Researcher: The target is a copper chaperone from Microbacterium sp.: MTVQTYTVEGMTCGHCAAAVSREVGAIPGVVEARVDVSAKTLEIDTTTAVGDDRVGAAVAEAGYTLVGRA

The starting nanobody, numbered sequentially, is: QVQLQESGGGLVQAGGSLRLSCAKSGRSLSVIEIGWFRQAPGKEREFVAAIEGSSGSTNYADSVKGRFTILRDKGMNTAYLQMNSLEPEDTAVYYCAADLEDEDVDLFVFFWGQGTQVTVSS

Backbone model:
């Protein structure tokens, strides 16, 4: 189990953050996704490492911007 | 920490029934929604059914409407999937998933269970 942590911009409400966690959680290999709106962080627990570009695409699909690894 | 544990899978003949359970344990987080998904060999994971924590509203994939029923305990610690009139095409690994929130902080969590195998023989 590997943890990957990122900074995400544009999350201004709680329900918007749920969309990020759901989109990222749907990536194959992700077991859990945690979004902290105040900290602007996204953490994922993975069984197989997931590329930063795949995470960024899922965040963009939810309508927000992956800044990078935190 | 939160854990989802599925149970109730197994081998059943076509026309039979199974009830799957998804038990949430660990950290006390509020349940926004609990759902079931399934993945057959060589196919993408697909939505099966979901139930909302606050409203109790249910939603089903067209392929299971009228045959499957999603249920929950009052406290939303356990959700159930009652599967009736099972067909060979229902064979898949069934995953429980939950959308959760921590009311004390702005934390939102999406979490998958480990999966339980359902095999429907003709």
């Amino acid at each position: 189990m590997t943890v990957q942590t990122y900074t995400v911009e544009g999350m201004t409400c709680g329900h918007c953050a749920a969309a990020v966690s759901r989109e990222v959680g749907a990536i194959p290999g992700v077991v859990e996704a945690r979004v902290d709106v105040s900290a602007k962080t996204l953490e994922i627990d993975t069984t197989t490492a997931v590329g930063d570009d795949r995470v960024g695409a899922a965040v963009a699909e939810a309508g927000y911007t992956l800044v990078g690894r935190a | 920490q939160v854990q989802l544990q599925e149970s109730g899978g197994g081998l059943v003949q076509a026309g039979g029934s199974l009830r799957l359970s998804c038990a949430k344990s660990g950290r006390s987080l509020s349940v926004i929604e609990i759902g079931w998904f399934r993945q057959a060999p060589g196919k993408e994971r697909e939505f099966v059914a979901a139930i909302e924590g606050s409203s109790g509203s249910t939603n089903y994939a067209d392929s299971v409407k009228g045959r499957f029923t999603i249920l929950r305990d009052k406290g939303m610690n356990t959700a159930y999937l009652q599967m009736n009139s099972l067909e060979p095409e229902d064979t898949a690994v069934y995953y429980c998933a939950a959308d959760l929130e921590d009311e004390d902080v702005d934390l939102f969590v999406f979490f998958w269970g480990q999966g339980t195998q359902v095999t429907v023989s003709s």

All structures and outcomes here are computed predictions, not assay results.

The first design makes two CDR3 swaps, V109→I and F111→T. V109 rests against the target's E32 and R34, and F111 against E32. If built, would it beat the parent?

Modeller: Most likely, with far stronger predicted binding, so both swaps carry forward. I109 keeps the same neighbours, and T111 adds a hydrogen bond to E32. A hydroxyl plausibly suits that carboxylate better than a phenyl ring does, though either swap could drive the gain.

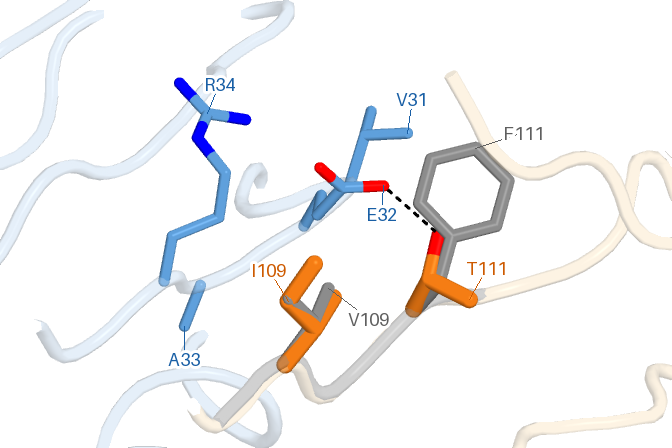
V109→I and F111→T beside target residues V31 to R34, with old side chains gray, new ones orange and the target's residues blue. Here and below, any dashes link polar atoms that lie close in one sampled model; the description keeps to bonds found in a majority of the models.

Researcher: D106, in CDR3, touches the target's V37 and pairs with its backbone. What does D106→G do to binding?

Modeller: Little, by the prediction, so the parent stays. Glycine gives up the packing but keeps the backbone hydrogen bond, which may be what matters more.

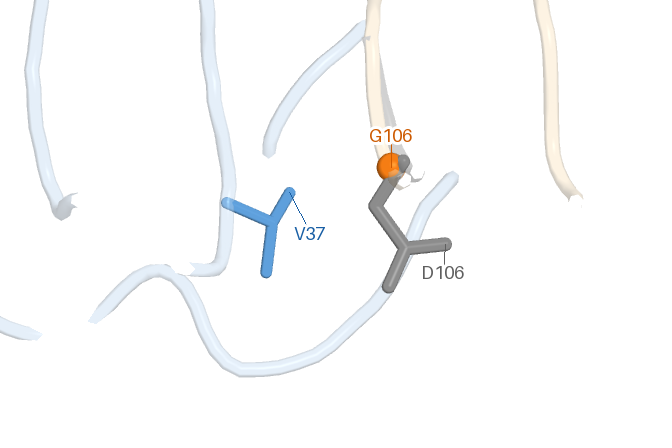
D106→G beside the target's V37.

Researcher: CDR3's F110 lies against S21, R22 and G25 on the target's helix and bonds to the backbone of A33. Will F110→W bind worse?

Modeller: No, about equally in the model. Tryptophan keeps all those contacts, so either ring seems able to cover this patch.

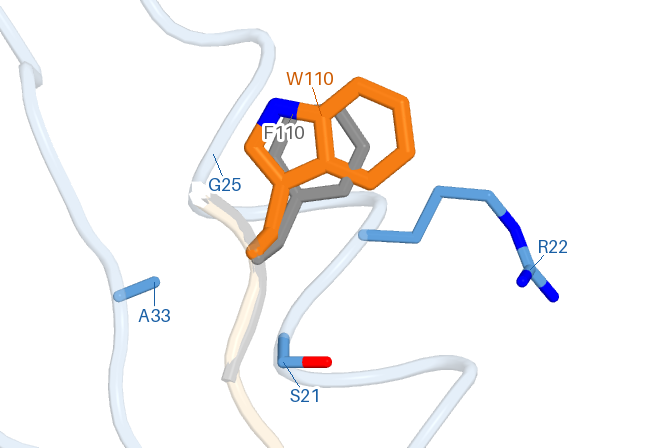
F110→W with target residues S21, R22, G25 and A33.

Researcher: L107, also in CDR3, touches the target's D36, while T111 hydrogen-bonds to E32. Would L107→Y with T111→N outdo the parent?

Modeller: Probably not; it is predicted to fall short. Y107 spreads over the target's strand from R34 to D36, and N111 still bonds to E32. These contacts don't explain the loss.

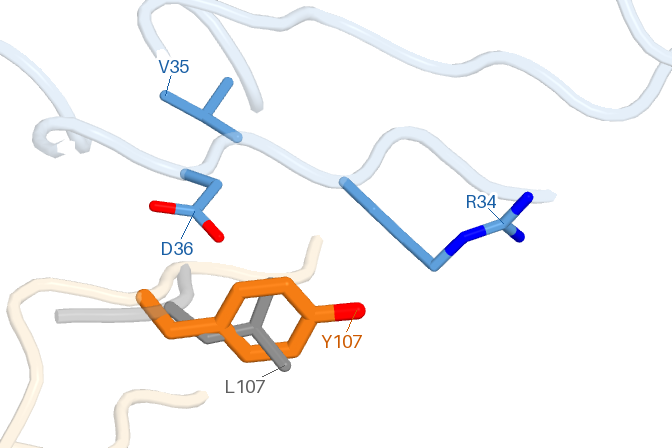
L107→Y along target residues R34, V35 and D36.

Researcher: F108, in CDR3, contacts the target's G14, A17, A18 and V37, and pairs with V35's backbone. How does F108→W affect binding?

Modeller: Predicted binding is essentially unchanged. W108 has the same partners, and the binder's D106 picks up a hydrogen bond to the target's S38. A larger ring apparently offers nothing extra.

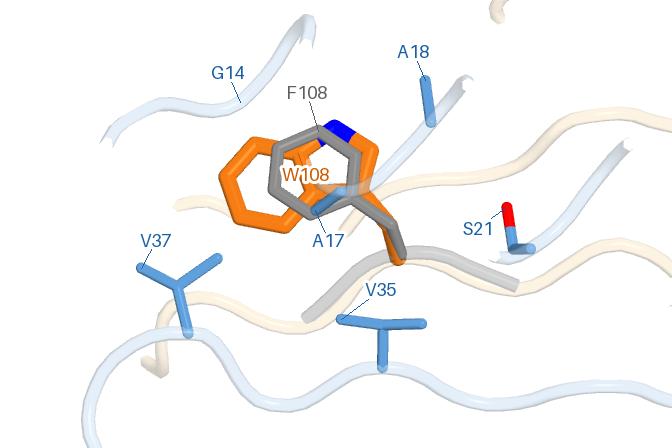
F108→W among the target's G14, A17, A18, V35 and V37.

Researcher: Is D106→Q with F108→I going to bind worse? Both old residues touch the target's V37, and F108 also meets the helix.

Modeller: No, the prediction is about level. Q106 keeps its V37 contacts and bonds to S38. I108 loses G14 and V37 but holds A17, A18 and the backbone bond. The ring may be dispensable, unless glutamine compensates.

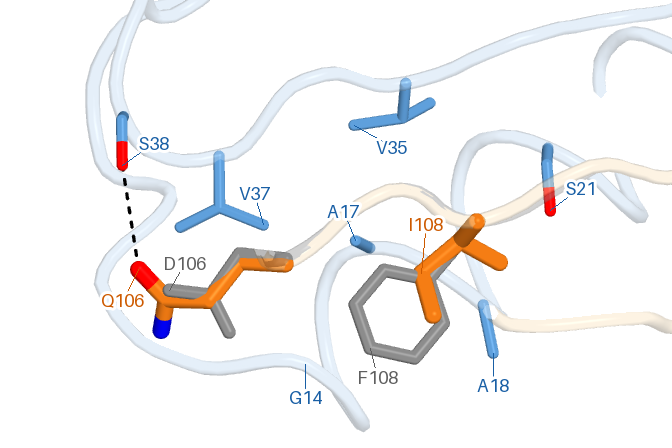
F108→I and D106→Q near the target's A17, A18, V37 and S38.

Researcher: Suppose F110→L replaces the ring lying on the target's S21, R22 and G25. Would that beat the parent?

Modeller: Probably not; the model has it binding more weakly. Leucine retains S21, G25 and the backbone bond, but loses R22. A flat aromatic face probably covers this stretch of helix better.

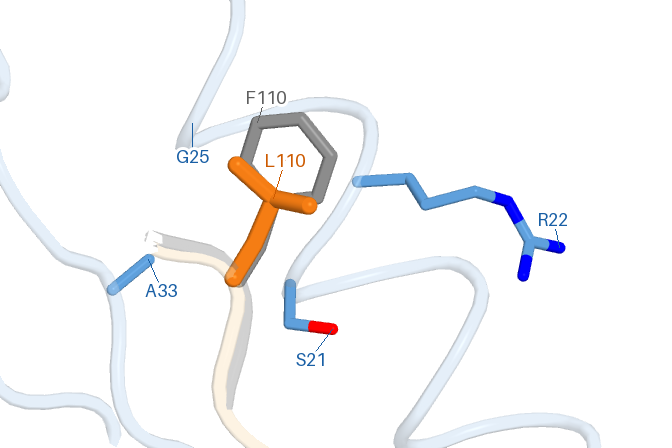
F110→L with target residues S21, R22, G25 and A33.

Researcher: What follows from D106→I with I109→K? D106 sits on the target's V37, and I109 on E32 and R34.

Modeller: Predicted binding becomes far weaker, although both keep their partners. Since 106 tolerates glycine, I suspect the lysine. It brings positive charge near R34 and lacks the branched shape that favours a strand.

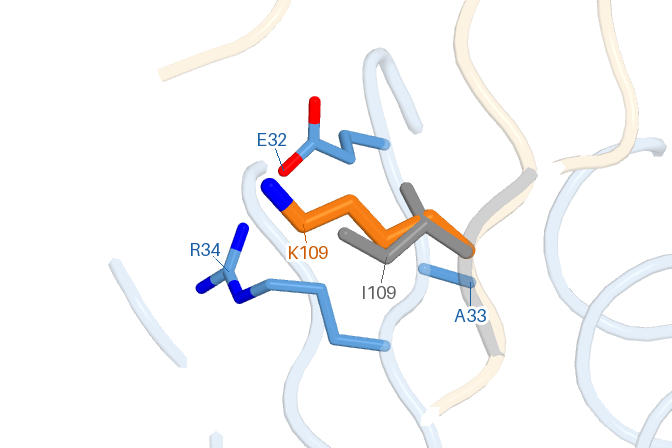
I109→K over target residues E32, A33 and R34.

Researcher: CDR3's V105 only grazes the target's D36, while T111 bonds to E32. Will V105→R with T111→F bind worse?

Modeller: Yes, worse in the prediction. R105 hardly reaches D36 either, and F111 touches E32 without the hydrogen bond. That fits a useful role for threonine's hydroxyl, though arginine could share the blame.

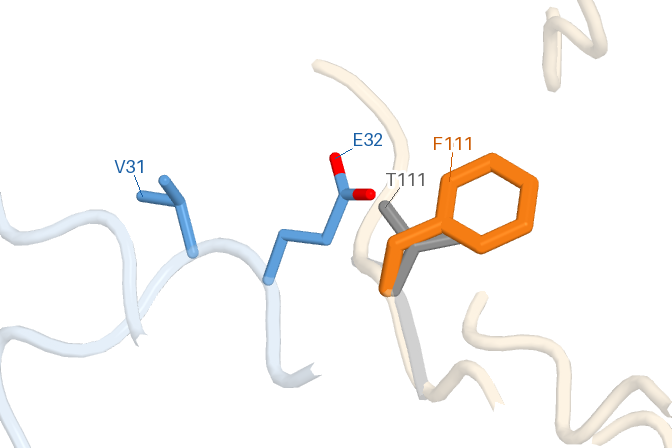
T111→F beside the target's V31 and E32.

Researcher: Would L107→F with F110→L improve on the parent? L107 touches the target's D36, and F110 covers S21, R22 and G25.

Modeller: Probably not; weaker binding is expected. F107 extends across R34, V35 and D36. L110 keeps R22 this time, so that contact doesn't guarantee recovery. F110→L is unfavourable alone, which leaves the effect of F107 unclear.

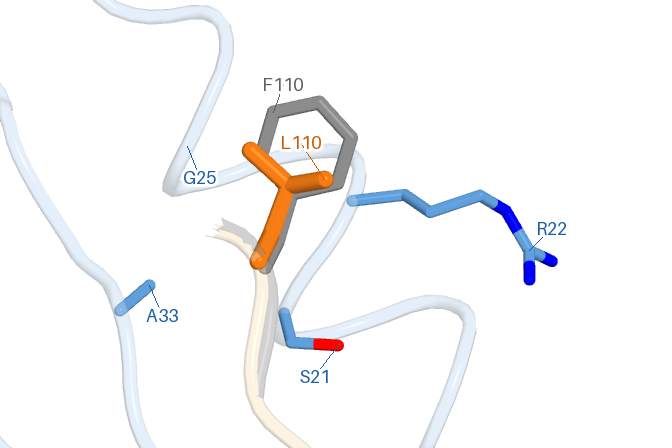
F110→L against target residues S21, R22, G25 and A33.

Researcher: What does F108→A do, removing the ring that meets the target's G14, A17, A18 and V37?

Modeller: Predicted binding becomes stronger, and this is the new parent. Alanine keeps just A17, A18 and the backbone bond to V35. Perhaps a methyl group lets the loop settle more easily against the helix, while larger groups fit at a cost.

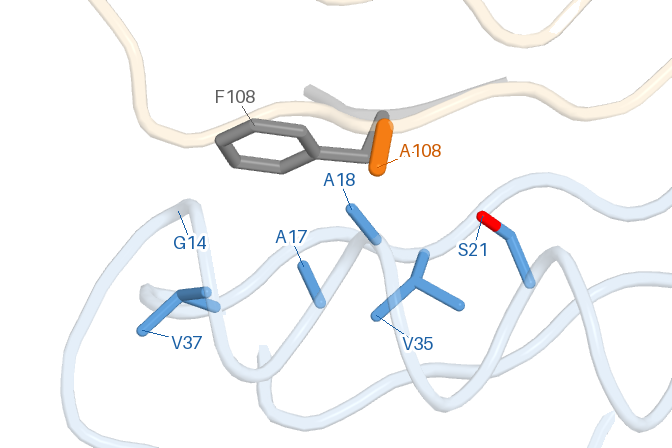
F108→A among the target's G14, A17, A18, V35 and V37.

Researcher: D99, in CDR3, forms a salt bridge with the target's R22, and T111 bonds to E32. Is D99→H with T111→N going to bind worse?

Modeller: No, about equally by the model, so the parent stays. H99 touches A18 and R22, and hydrogen-bonds to S21 and A18's backbone. The binder's E33 takes over the salt bridge and N111 keeps the E32 bond, which may explain the tie.

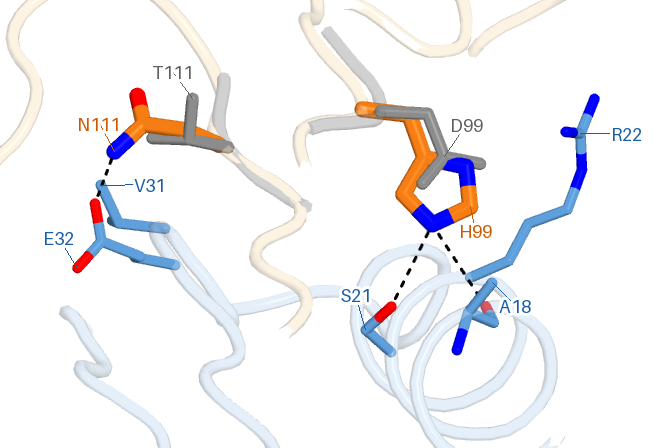
D99→H and T111→N with the target's A18, S21, R22 and E32.

Researcher: A108 touches the target's A17 and A18, and F110 lies further along that helix. Would A108→L with F110→L beat the parent?

Modeller: Probably not; it is predicted to fall far short. L108 adds G14, while L110 loses G25. Renewed bulk at 108 may compound the loss of the ring at 110.

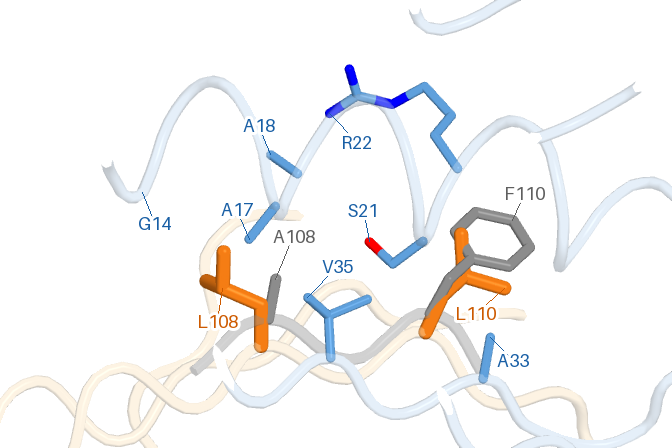
A108→L and F110→L along the target's G14, A17, A18, S21 and R22.

Researcher: How do D99→E and V105→F together affect binding? D99 pairs with the target's R22, and V105 brushes D36.

Modeller: The prediction hardly moves. E99 loses the salt bridge, and F105 only skims C13, G14 and V37. The binder's D106 gains bonds to S38 but leaves V37's side chain and nears the like-charged D36, which L107 stops touching. Gains and losses may cancel.

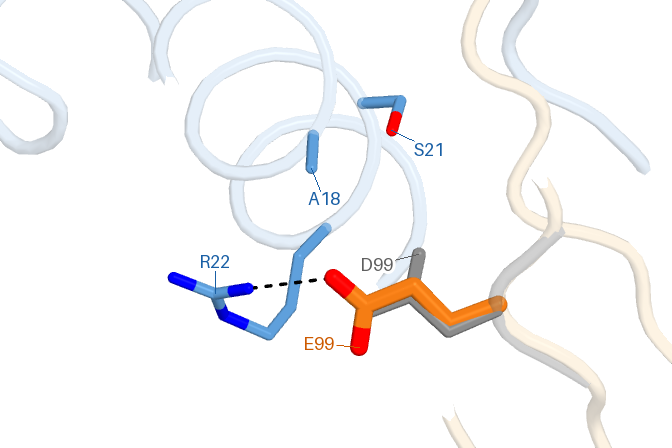
D99→E near target residues A18, S21 and R22.

Researcher: Will D106→T with I109→F bind worse? D106 leans on the target's V37, and I109 spans E32 and R34.

Modeller: Yes, far worse in the model. T106 keeps only its backbone bond and F109 loses E32, although the binder's V105 gains packing and a backbone bond with G14. Glycine at 106 loses the same packing without a predicted penalty, so a poorly fitting ring at 109 is the likelier cause.

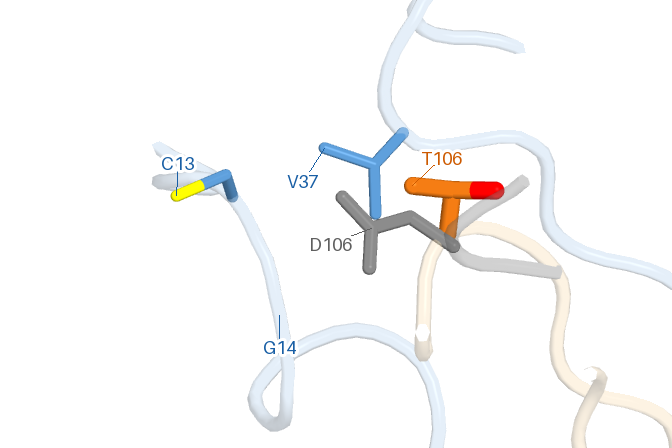
D106→T beside target residues C13, G14 and V37.

Researcher: D99 has its salt bridge to the target's R22, while E101, also in CDR3, makes no lasting contact. Would D99→S with E101→V beat the parent?

Modeller: Most likely; predicted binding is stronger, and both swaps carry forward. S99 merely brushes A18, and V101 settles against G14. The new nonpolar contact may help, as may shedding two negative charges, but the swaps can't be separated.

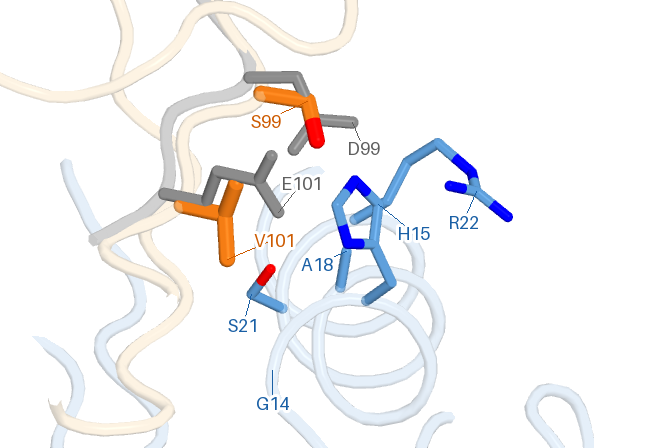
D99→S and E101→V with the target's G14, H15, A18 and R22.

Researcher: What is the consequence of A108→R, where alanine sits against the target's A17 and A18?

Modeller: Predicted binding becomes far weaker. Arginine keeps those contacts, reaches G14 and bonds to its backbone. But the binder's V101 loses G14, and D106 loses C13 and its own bond to G14's backbone, while gaining one to S38. The long side chain seems to displace its neighbours.

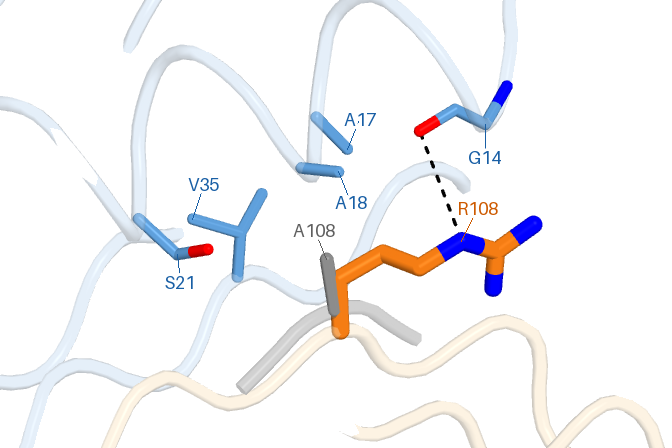
A108→R among target residues G14, A17, A18 and V35.

Researcher: Which design is best overall?

Modeller: The one carrying D99→S, E101→V, F108→A, V109→I and F111→T. Its interface is modelled with confidence, and its predicted binding is far stronger than the starting nanobody's.

Its sequence is: QVQLQESGGGLVQAGGSLRLSCAKSGRSLSVIEIGWFRQAPGKEREFVAAIEGSSGSTNYADSVKGRFTILRDKGMNTAYLQMNSLEPEDTAVYYCAASLVDEDVDLAIFTWGQGTQVTVSS

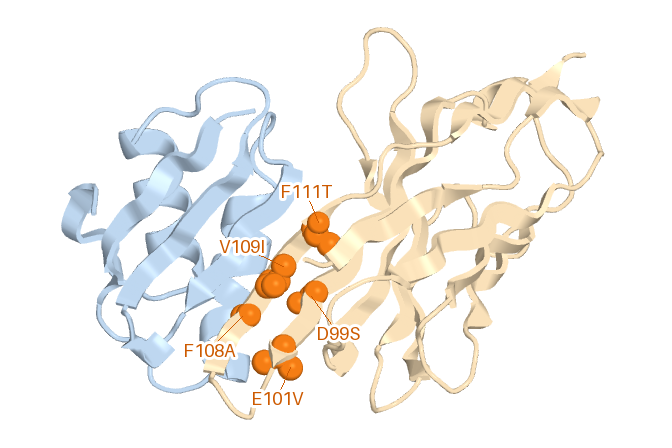
The final complex, with the target pale blue, the binder pale orange and side chains that differ from the start as orange spheres.

Researcher: So what does this target want from a binder?

Modeller: The predictions favour a CDR3 running along the target's strand. Binder residues 106, 108, 110 and framework W112 form backbone hydrogen bonds with the target's V37, V35, A33 and V31, respectively.

Facing the helix, they favour tiny alanine at 108 and an aromatic ring at 110. Over the strand, they favour branched, nonpolar isoleucine at 109 and a small hydrogen-bonding residue at 111 for the target's E32, though the evidence for both comes from paired swaps. Serine at 99 with valine at 101 is preferred to the two acids, so the salt bridge from 99 appears expendable. The binder's I32 and E103 also contact the target's H15, and 106 tolerates some variation.

The predictions argue against bulk at 108, especially arginine, and against leucine at 110. Less certainly, they disfavour lysine or phenylalanine at 109 and rings at 107. Extra contacts alone are a poor guide on this surface.